A binder for this site on the bacterial ribosome maturation factor RimM has to deal with two kinds of chemistry side by side. Nonpolar side chains on strands and loops offer surface to bury, while aspartates near the end of the chain need water or polar partners. All the structures and binding effects described here come from computation, and none has been measured.

The target sequence is: MKNRGKNNFASSVTDEFVILGKISQVHGIKGGVKVYSFTSPKTQILNYQPWYVKLKETWTPLTIQSTQVHGQYLLVYFENYHERDQAQLLQGAEIAIKSDQLPPLPPHEYYWKDLINLTVVNLEGITLGRVERLMETGSNDVLIIKNNKKEYLIPYLPKRFVKNIDLKTKQILVDWDPDF

The starting binder, a miniprotein of 66 residues and three helices, is: SWWIRFQKKILLRKLEKLIKKLKKDPGSKRIKKRIFYAITLFRIFGVAVVDPELNAIFQSYLAQLQ

Here is the predicted structure of the unmutated complex.
């Protein structure tokens, strides 16, 4: 699974935008802002342009003038935001890209957004539910599947537990016991 | 994460029950398969099993899976 930096975005994603980070606070007097990236690695967010920032309920494209990496955050300067008062307008804003900026993935790799709401069926044809979300654990990701009665936690291990993913029919085939 | 700790507790209770059932039915493929699910999730969640008896059973099953 190659979409680790997007595990927090499923409920906030529209068809048009994917949220990749957040502006936390102003830095200095020359318009700098601290950006916390939700991507992994955190600098991956810099590979996407343009960034859209939500201002007055509207997604506005901003042009990055410069960036510096500061461990847990990125220091970012935007074009036309050169003073502290201007930068304060950005504080707390979410950073997004348009969904079509996501790169195509190699075969058998999937974005988490594409797996949400897929129907999960086991090898016996029993429907277990729909993918509600994925959970990052530091090793393998875990599919969290819900129906009206039960929640399933299925390790994302291709071939072992996850046998097939079909985005056209919106189904995931798993080797899993529905009573576990 | 609190969610992971919560899931670890649920998995531990499931594993305890499955091991007791397996002792009563040692040939059960279904019980062994469910134990395998639980052990796999424990490995993924980075489990530290603190009960000495359960830890010994858990390590015995991990050895069988390698």
């Amino acid at each position: 699974m190659k979409n680790r930096g997007k595990n927090n975005f499923a409920s906030s994603v529209t068809d048009e935008f994917v949220i990749l980070g957040k502006i936390s606070q102003v830095h200095g007097i020359k318009g700098g802002v601290k950006v916390y990236s939700f991507t992994s690695p955190k600098t991956q967010i810099l590979n996407y342009q343009p960034w859209y920032v939500k201002l007055k309920e509207t997604w506005t494209p901003l042009t990055i003038q410069s960036t510096q990496v500061h461990g847990q955050y990125l220091l970012v300067y935007f074009e036309n935001y050169h003073e502290r008062d201007q930068a304060q307008l950005l504080q707390g804003a979410e950073i997004a890209i348009k969904s079509d900026q996501l790169p195509p993935l190699p075969p058998h790799e999937y974005y988490w957004k594409d797996l949400i709401n897929l129907t999960v069926v086991n090898l016996e044809g029993i429907t277990l539910g729909r993918v509600e979300r994925l959970m990052e654990t530091g090793s393998n990701d875990v599919l969290i599947i819900k129906n009206n009665k039960k929640e399933y936690l299925i390790p994302y291990l291709p071939k072992r537990f996850v046998k097939n993913i079909d985005l056209k029919t919106k189904q995931i085939l798993v080797d899993w016991d529905p009573d576990f | 994460s609190w969610w992971i700790r919560f899931q670890k507790k649920i998995l531990l209770r499931k594993l305890e029950k499955l091991i007791k059932k397996l002792k009563k039915d040692p040939g059960s493929k279904r019980i062994k398969k469910r134990i395998f699910y639980a052990i796999t999730l424990f490995r993924i969640f980075g489990v530290a099993v603190v009960d000495p008896e359960l830890n010994a059973i858990f390590q015995s099953y991990l050895a069988q899976l390698q």

Binder helix 1 lays W3 against the target's M135, I144 and L153. Helix 2 supplies most of the interface, with basic residues facing the target's D175, D177 and D179, and aromatic and aliphatic ones covering the neighboring surface. Each design is compared with the parent sequence, meaning the best one so far.

R34L+Y37V+F45H is predicted to weaken binding greatly. In the parent, binder R34 forms salt bridges with target D177 and D179, Y37 lies among F161, W176 and F180 and hydrogen-bonds to the backbone of D177, and F45 covers T137 and L153. The mutant has no reliable modelled placement, so the loss cannot be assigned to any one mutation.

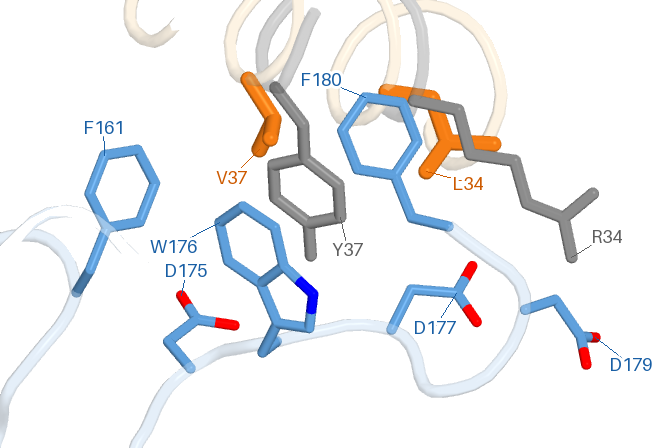
Y37V and R34L near target F161, W176, D177, D179 and F180, with old side chains in gray, new ones in orange and target residues in blue. Only one of the repeated predictions is pictured each time, with dashes for its possible hydrogen bonds; the description keeps to bonds found in a majority of the models.

With E16S+R34Q+I44L, predicted affinity rises. Binder Q34 gives up the arginine's salt bridges but hydrogen-bonds to target D177 and stays against F180. L44 touches T137, N140 and P155 as isoleucine did, while its backbone hydrogen bond shifts from S139 to T137. Position 16 in helix 1 makes no lasting target contact either way, and binder L65 gains one with target R160. The credit cannot be divided, and all three mutations enter the parent sequence.

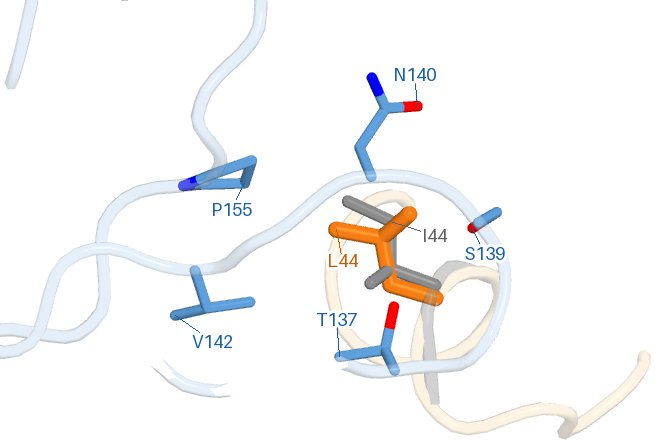
I44L beside target T137, S139, N140 and P155.

K14L is predicted to weaken binding. Leucine at this helix 1 position still meets target F180, but binder L41 loses touch with W176. Lysine may fit better because it combines a flexible hydrocarbon stem with a positive tip near an acidic stretch, although it shows no salt bridge.

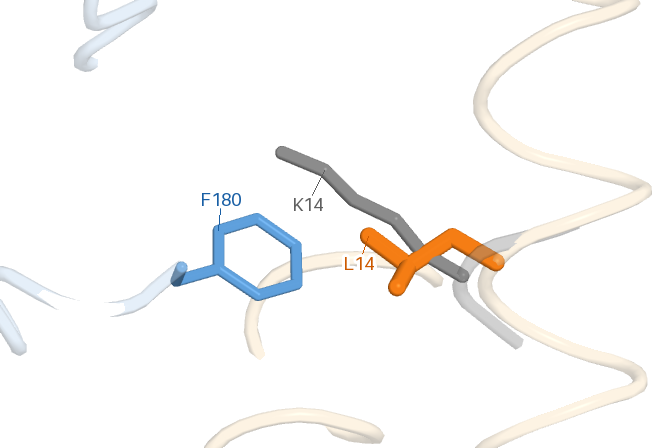
K14L beside target F180.

For K14I, predicted binding is much weaker. The contact with target F180 again survives, so contacts do not explain the drop. Isoleucine also removes the charge, and its branch next to the backbone may be an additional burden in a helix.

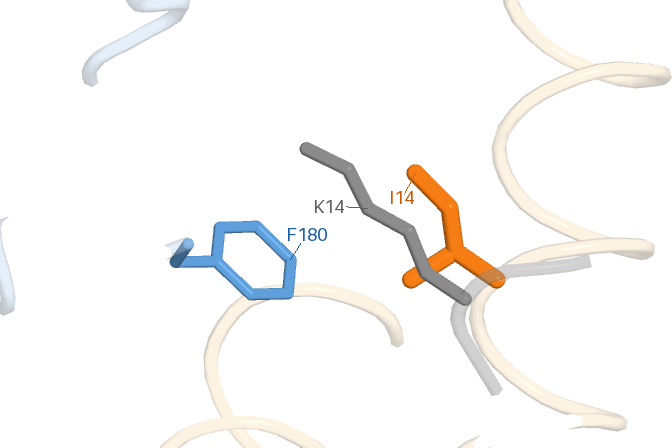
K14I beside target F180.

L11N makes predicted affinity fall sharply. Both side chains only graze target F180. Asparagine is polar and a poor helix former, so the cost may lie in the stability of binder helix 1.

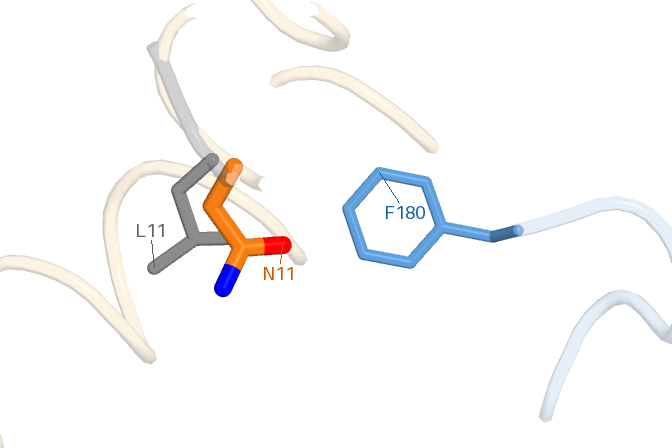
L11N near target F180.

Q34R+L41I+L65N is predicted to weaken binding. Binder R34 regains its salt bridges to target D177 and D179, but I41 no longer reaches L153, and N65 in helix 3 only brushes R160. The binder also loses the contact of K14 with F180 and the bridge from R30 to D177. Restored salt bridges do not guarantee a better design overall, and the parent stays.

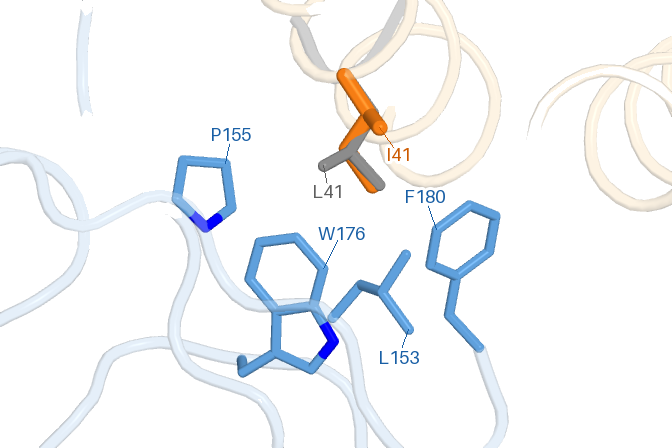
L41I among target L153, P155, W176 and F180.

Predicted binding is weaker with R30E. Binder R30 in helix 2 pairs with target D177 and D179, whereas glutamate finds no steady partner. The charge reversal probably replaces attraction with repulsion, and a new contact between binder L11 and target F180 does not compensate.

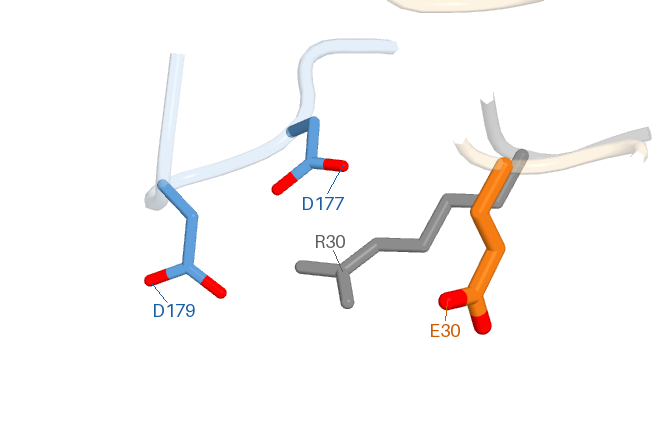
R30E near target D177 and D179.

F45Q brings a steep fall in predicted affinity. The parent's phenylalanine rests against target T137, and with glutamine no dependable complex emerges. A flexible amide is probably a poor substitute for a broad nonpolar ring here.

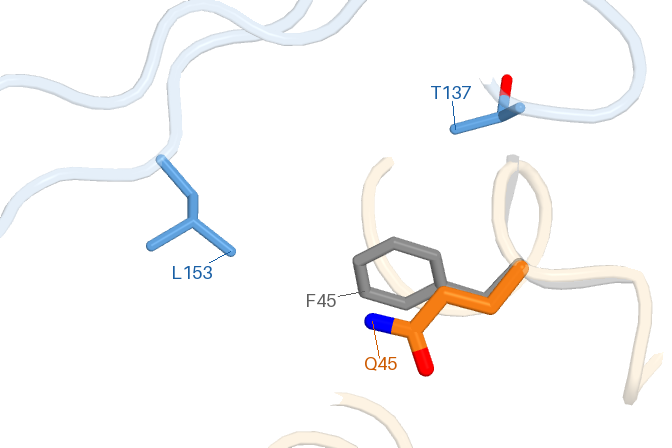
F45Q near target T137 and L153.

L54F is predicted to strengthen binding. Neither side chain at this helix 3 position holds a contact with the target, yet the interface shifts. Binder L41 and F45 now reach target V142, and V47 meets G138, while L44 loses its backbone hydrogen bond to T137 and L65 leaves R160. The larger ring may act within the binder, changing how helix 2 is presented. F54 joins the parent sequence.

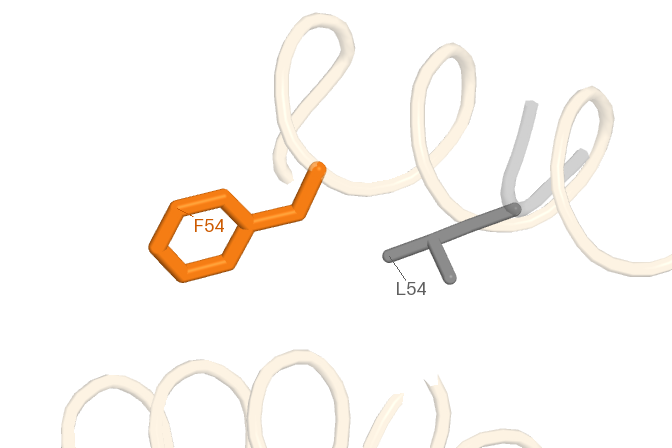
L54F, with the old binder laid onto the new pose and no target residue close enough to draw.

With L41V, predicted binding is far weaker. Binder L41 spans target V142, L153, P155 and W176, and the shorter valine reaches only P155. Binder F45 and V47 also lose contacts, and the backbone hydrogen bond between binder A48 and target T137 disappears. Despite small gains elsewhere, an underfilled hollow seems to loosen the surrounding interface.

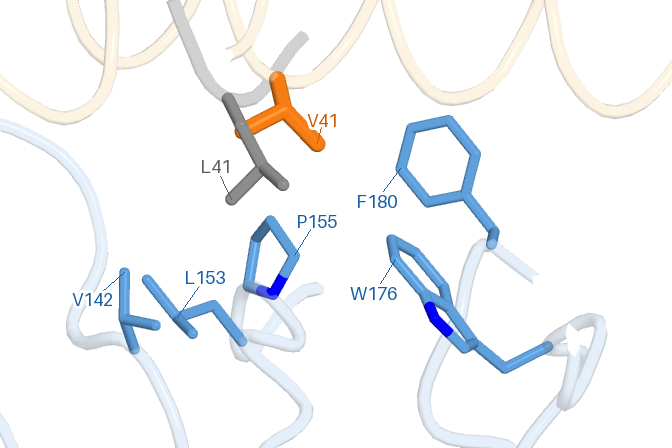
L41V among target V142, L153, P155, W176 and F180.

F36E+L41Y+V47Y is predicted to weaken binding severely. The parent's F36 lies against target R160 and F161, L41 fills the nonpolar hollow, and V47 sits by T137 and G138. The mutant cannot be placed with confidence. Lost aromatic surface and crowding by the tyrosines are both plausible causes, but this design cannot separate them.

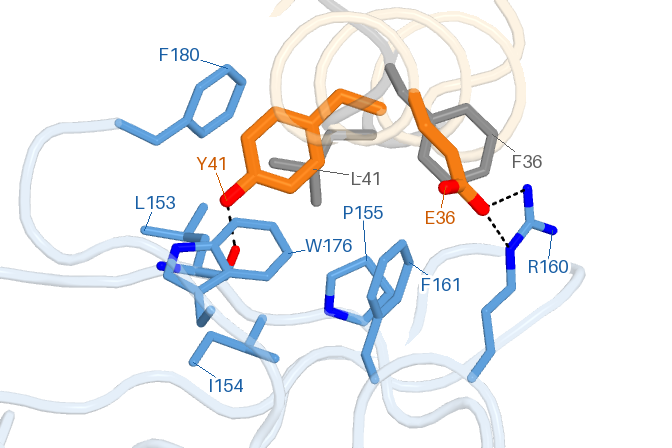
L41Y and F36E near target L153, P155, R160, F161 and W176.

Predicted affinity falls a long way with A38L. Leucine touches target F180 just as alanine does, but binder L41 loses V142 and W176, and V47 loses G138. The extra bulk may wedge helix 2 away from the surface, a cost that a new hydrogen bond from binder Q7 to target E151 does not offset.

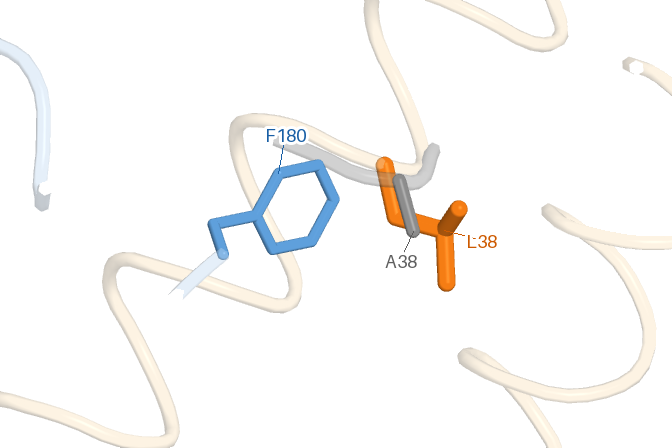
A38L beside target F180.

A38W likewise leaves predicted binding much weaker. Where alanine fits against target F180, tryptophan yields no trustworthy bound arrangement. Both substitutions suggest that there is room here only for a small side chain.

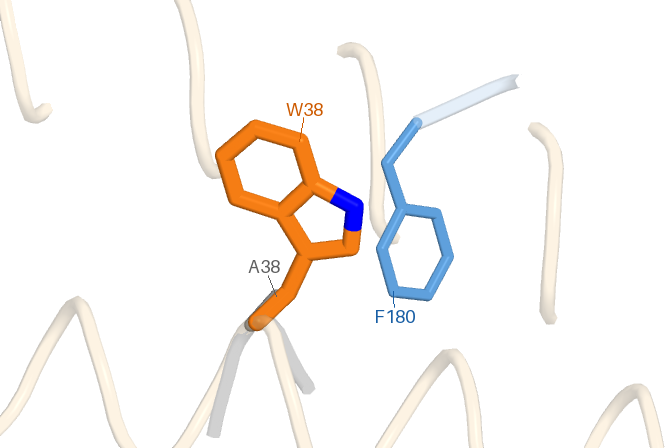
A38W beside target F180.

L41I, this time alone, is predicted to weaken binding substantially. Binder I41 keeps target L153, P155 and W176 but misses V142. Isoleucine is about the same size as leucine, which points to shape: like valine, it branches next to the backbone, while leucine carries its fork farther out.

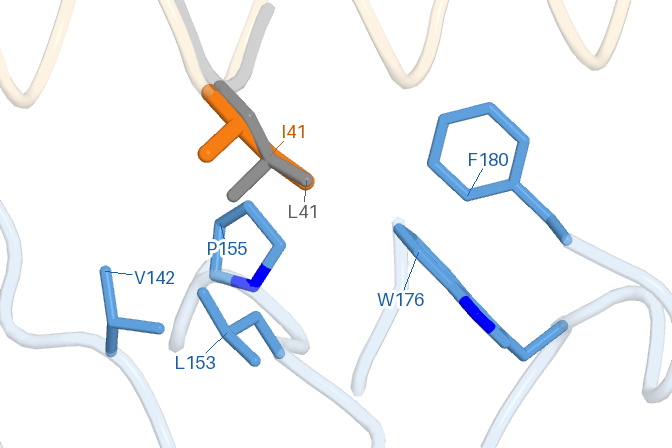
L41I among target V142, L153, P155, W176 and F180.

Y37S is predicted to strengthen binding. Serine retains target W176 and F180 but gives up the tyrosine's contacts with F161 and D177, including the hydrogen bond to the D177 backbone, while binder Q34 gains contact with D177. The contacts alone do not account for the gain, though a smaller residue may let helix 2 settle more comfortably. S37 is carried into the parent sequence.

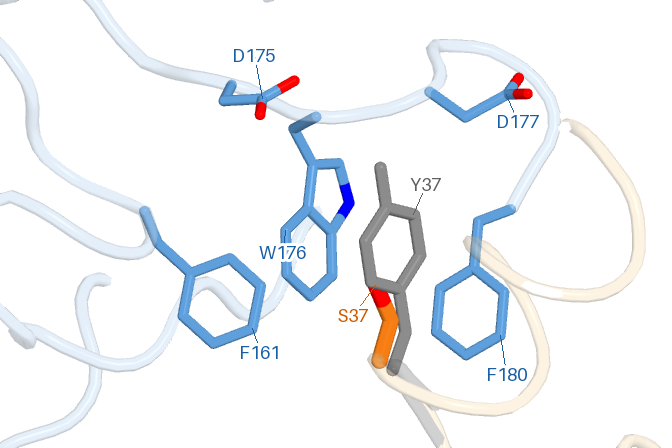
Y37S among target F161, W176, D177 and F180.

For W3K+K14N+F36I, predicted affinity falls drastically. These mutations replace the binder's tryptophan on target M135, I144 and L153, its lysine on F180, and its phenylalanine on R160 and F161. No credible complex is modelled. Putting a charge on the nonpolar patch could be costly, but none of these mutations is tested alone.

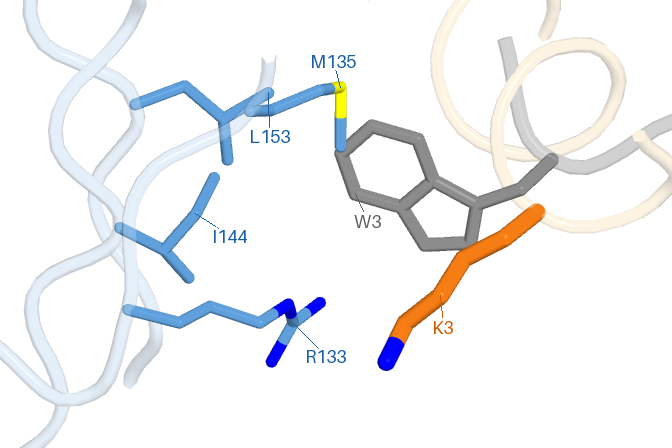
W3K near target R133, M135, I144 and L153.

F54L is predicted to weaken binding greatly. Position 54 still has no steady target contact, but binder L41 and F45 lose target V142, and V47 loses G138. These are the very contacts that arrived with phenylalanine, which supports an indirect role for its ring. Binder L18 newly touches target F180, but the parent keeps F54.

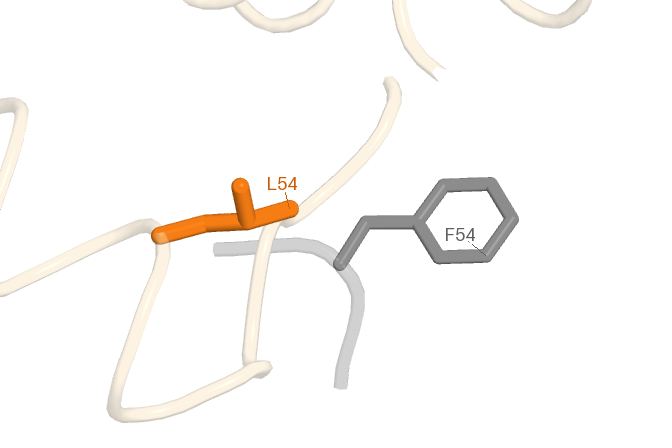
F54L, with the old binder laid onto the new pose and no target residue near enough to show.

The best design carries E16S+R34Q+Y37S+I44L+L54F. Its predicted binding is far stronger than that of the starting binder, and its interface is modelled with confidence.

Its sequence is: SWWIRFQKKILLRKLSKLIKKLKKDPGSKRIKKQIFSAITLFRLFGVAVVDPEFNAIFQSYLAQLQ

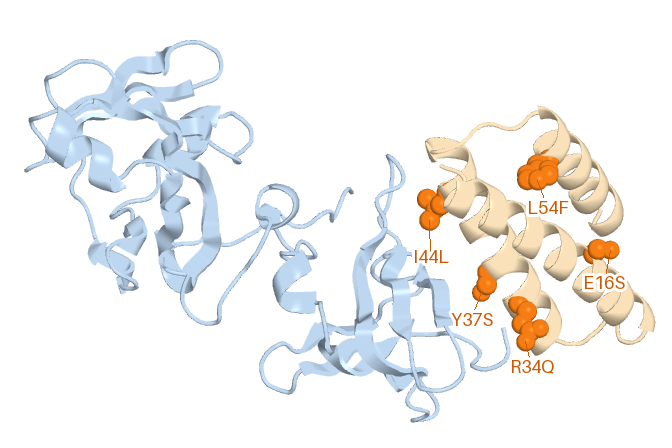
The whole final complex, with the target in pale blue, the binder in pale orange and side chains that differ from the start as orange spheres.

The predictions favor a binder whose helix 2 fits closely against the target's nonpolar surface. They call for leucine at binder position 41 to span target V142, L153, P155 and W176, phenylalanine at 45 beside it, and small residues at 37 and 38 facing target F180. At the acidic edge they favor arginine at binder position 30 for target D177 and D179, and accept a neutral hydrogen-bonding glutamine at 34. Binder W3, K33, F36 and L44 also contribute contacts, though their individual worth is untested. Binder K14, L11 and F54 are best kept, even though L11 and F54 have little or no direct hold on the target. The changes to avoid, by these predictions, are bulk at 38, valine or isoleucine at 41, an acid at 30, a polar amide at 11 or 45, and a purely aliphatic side chain at 14.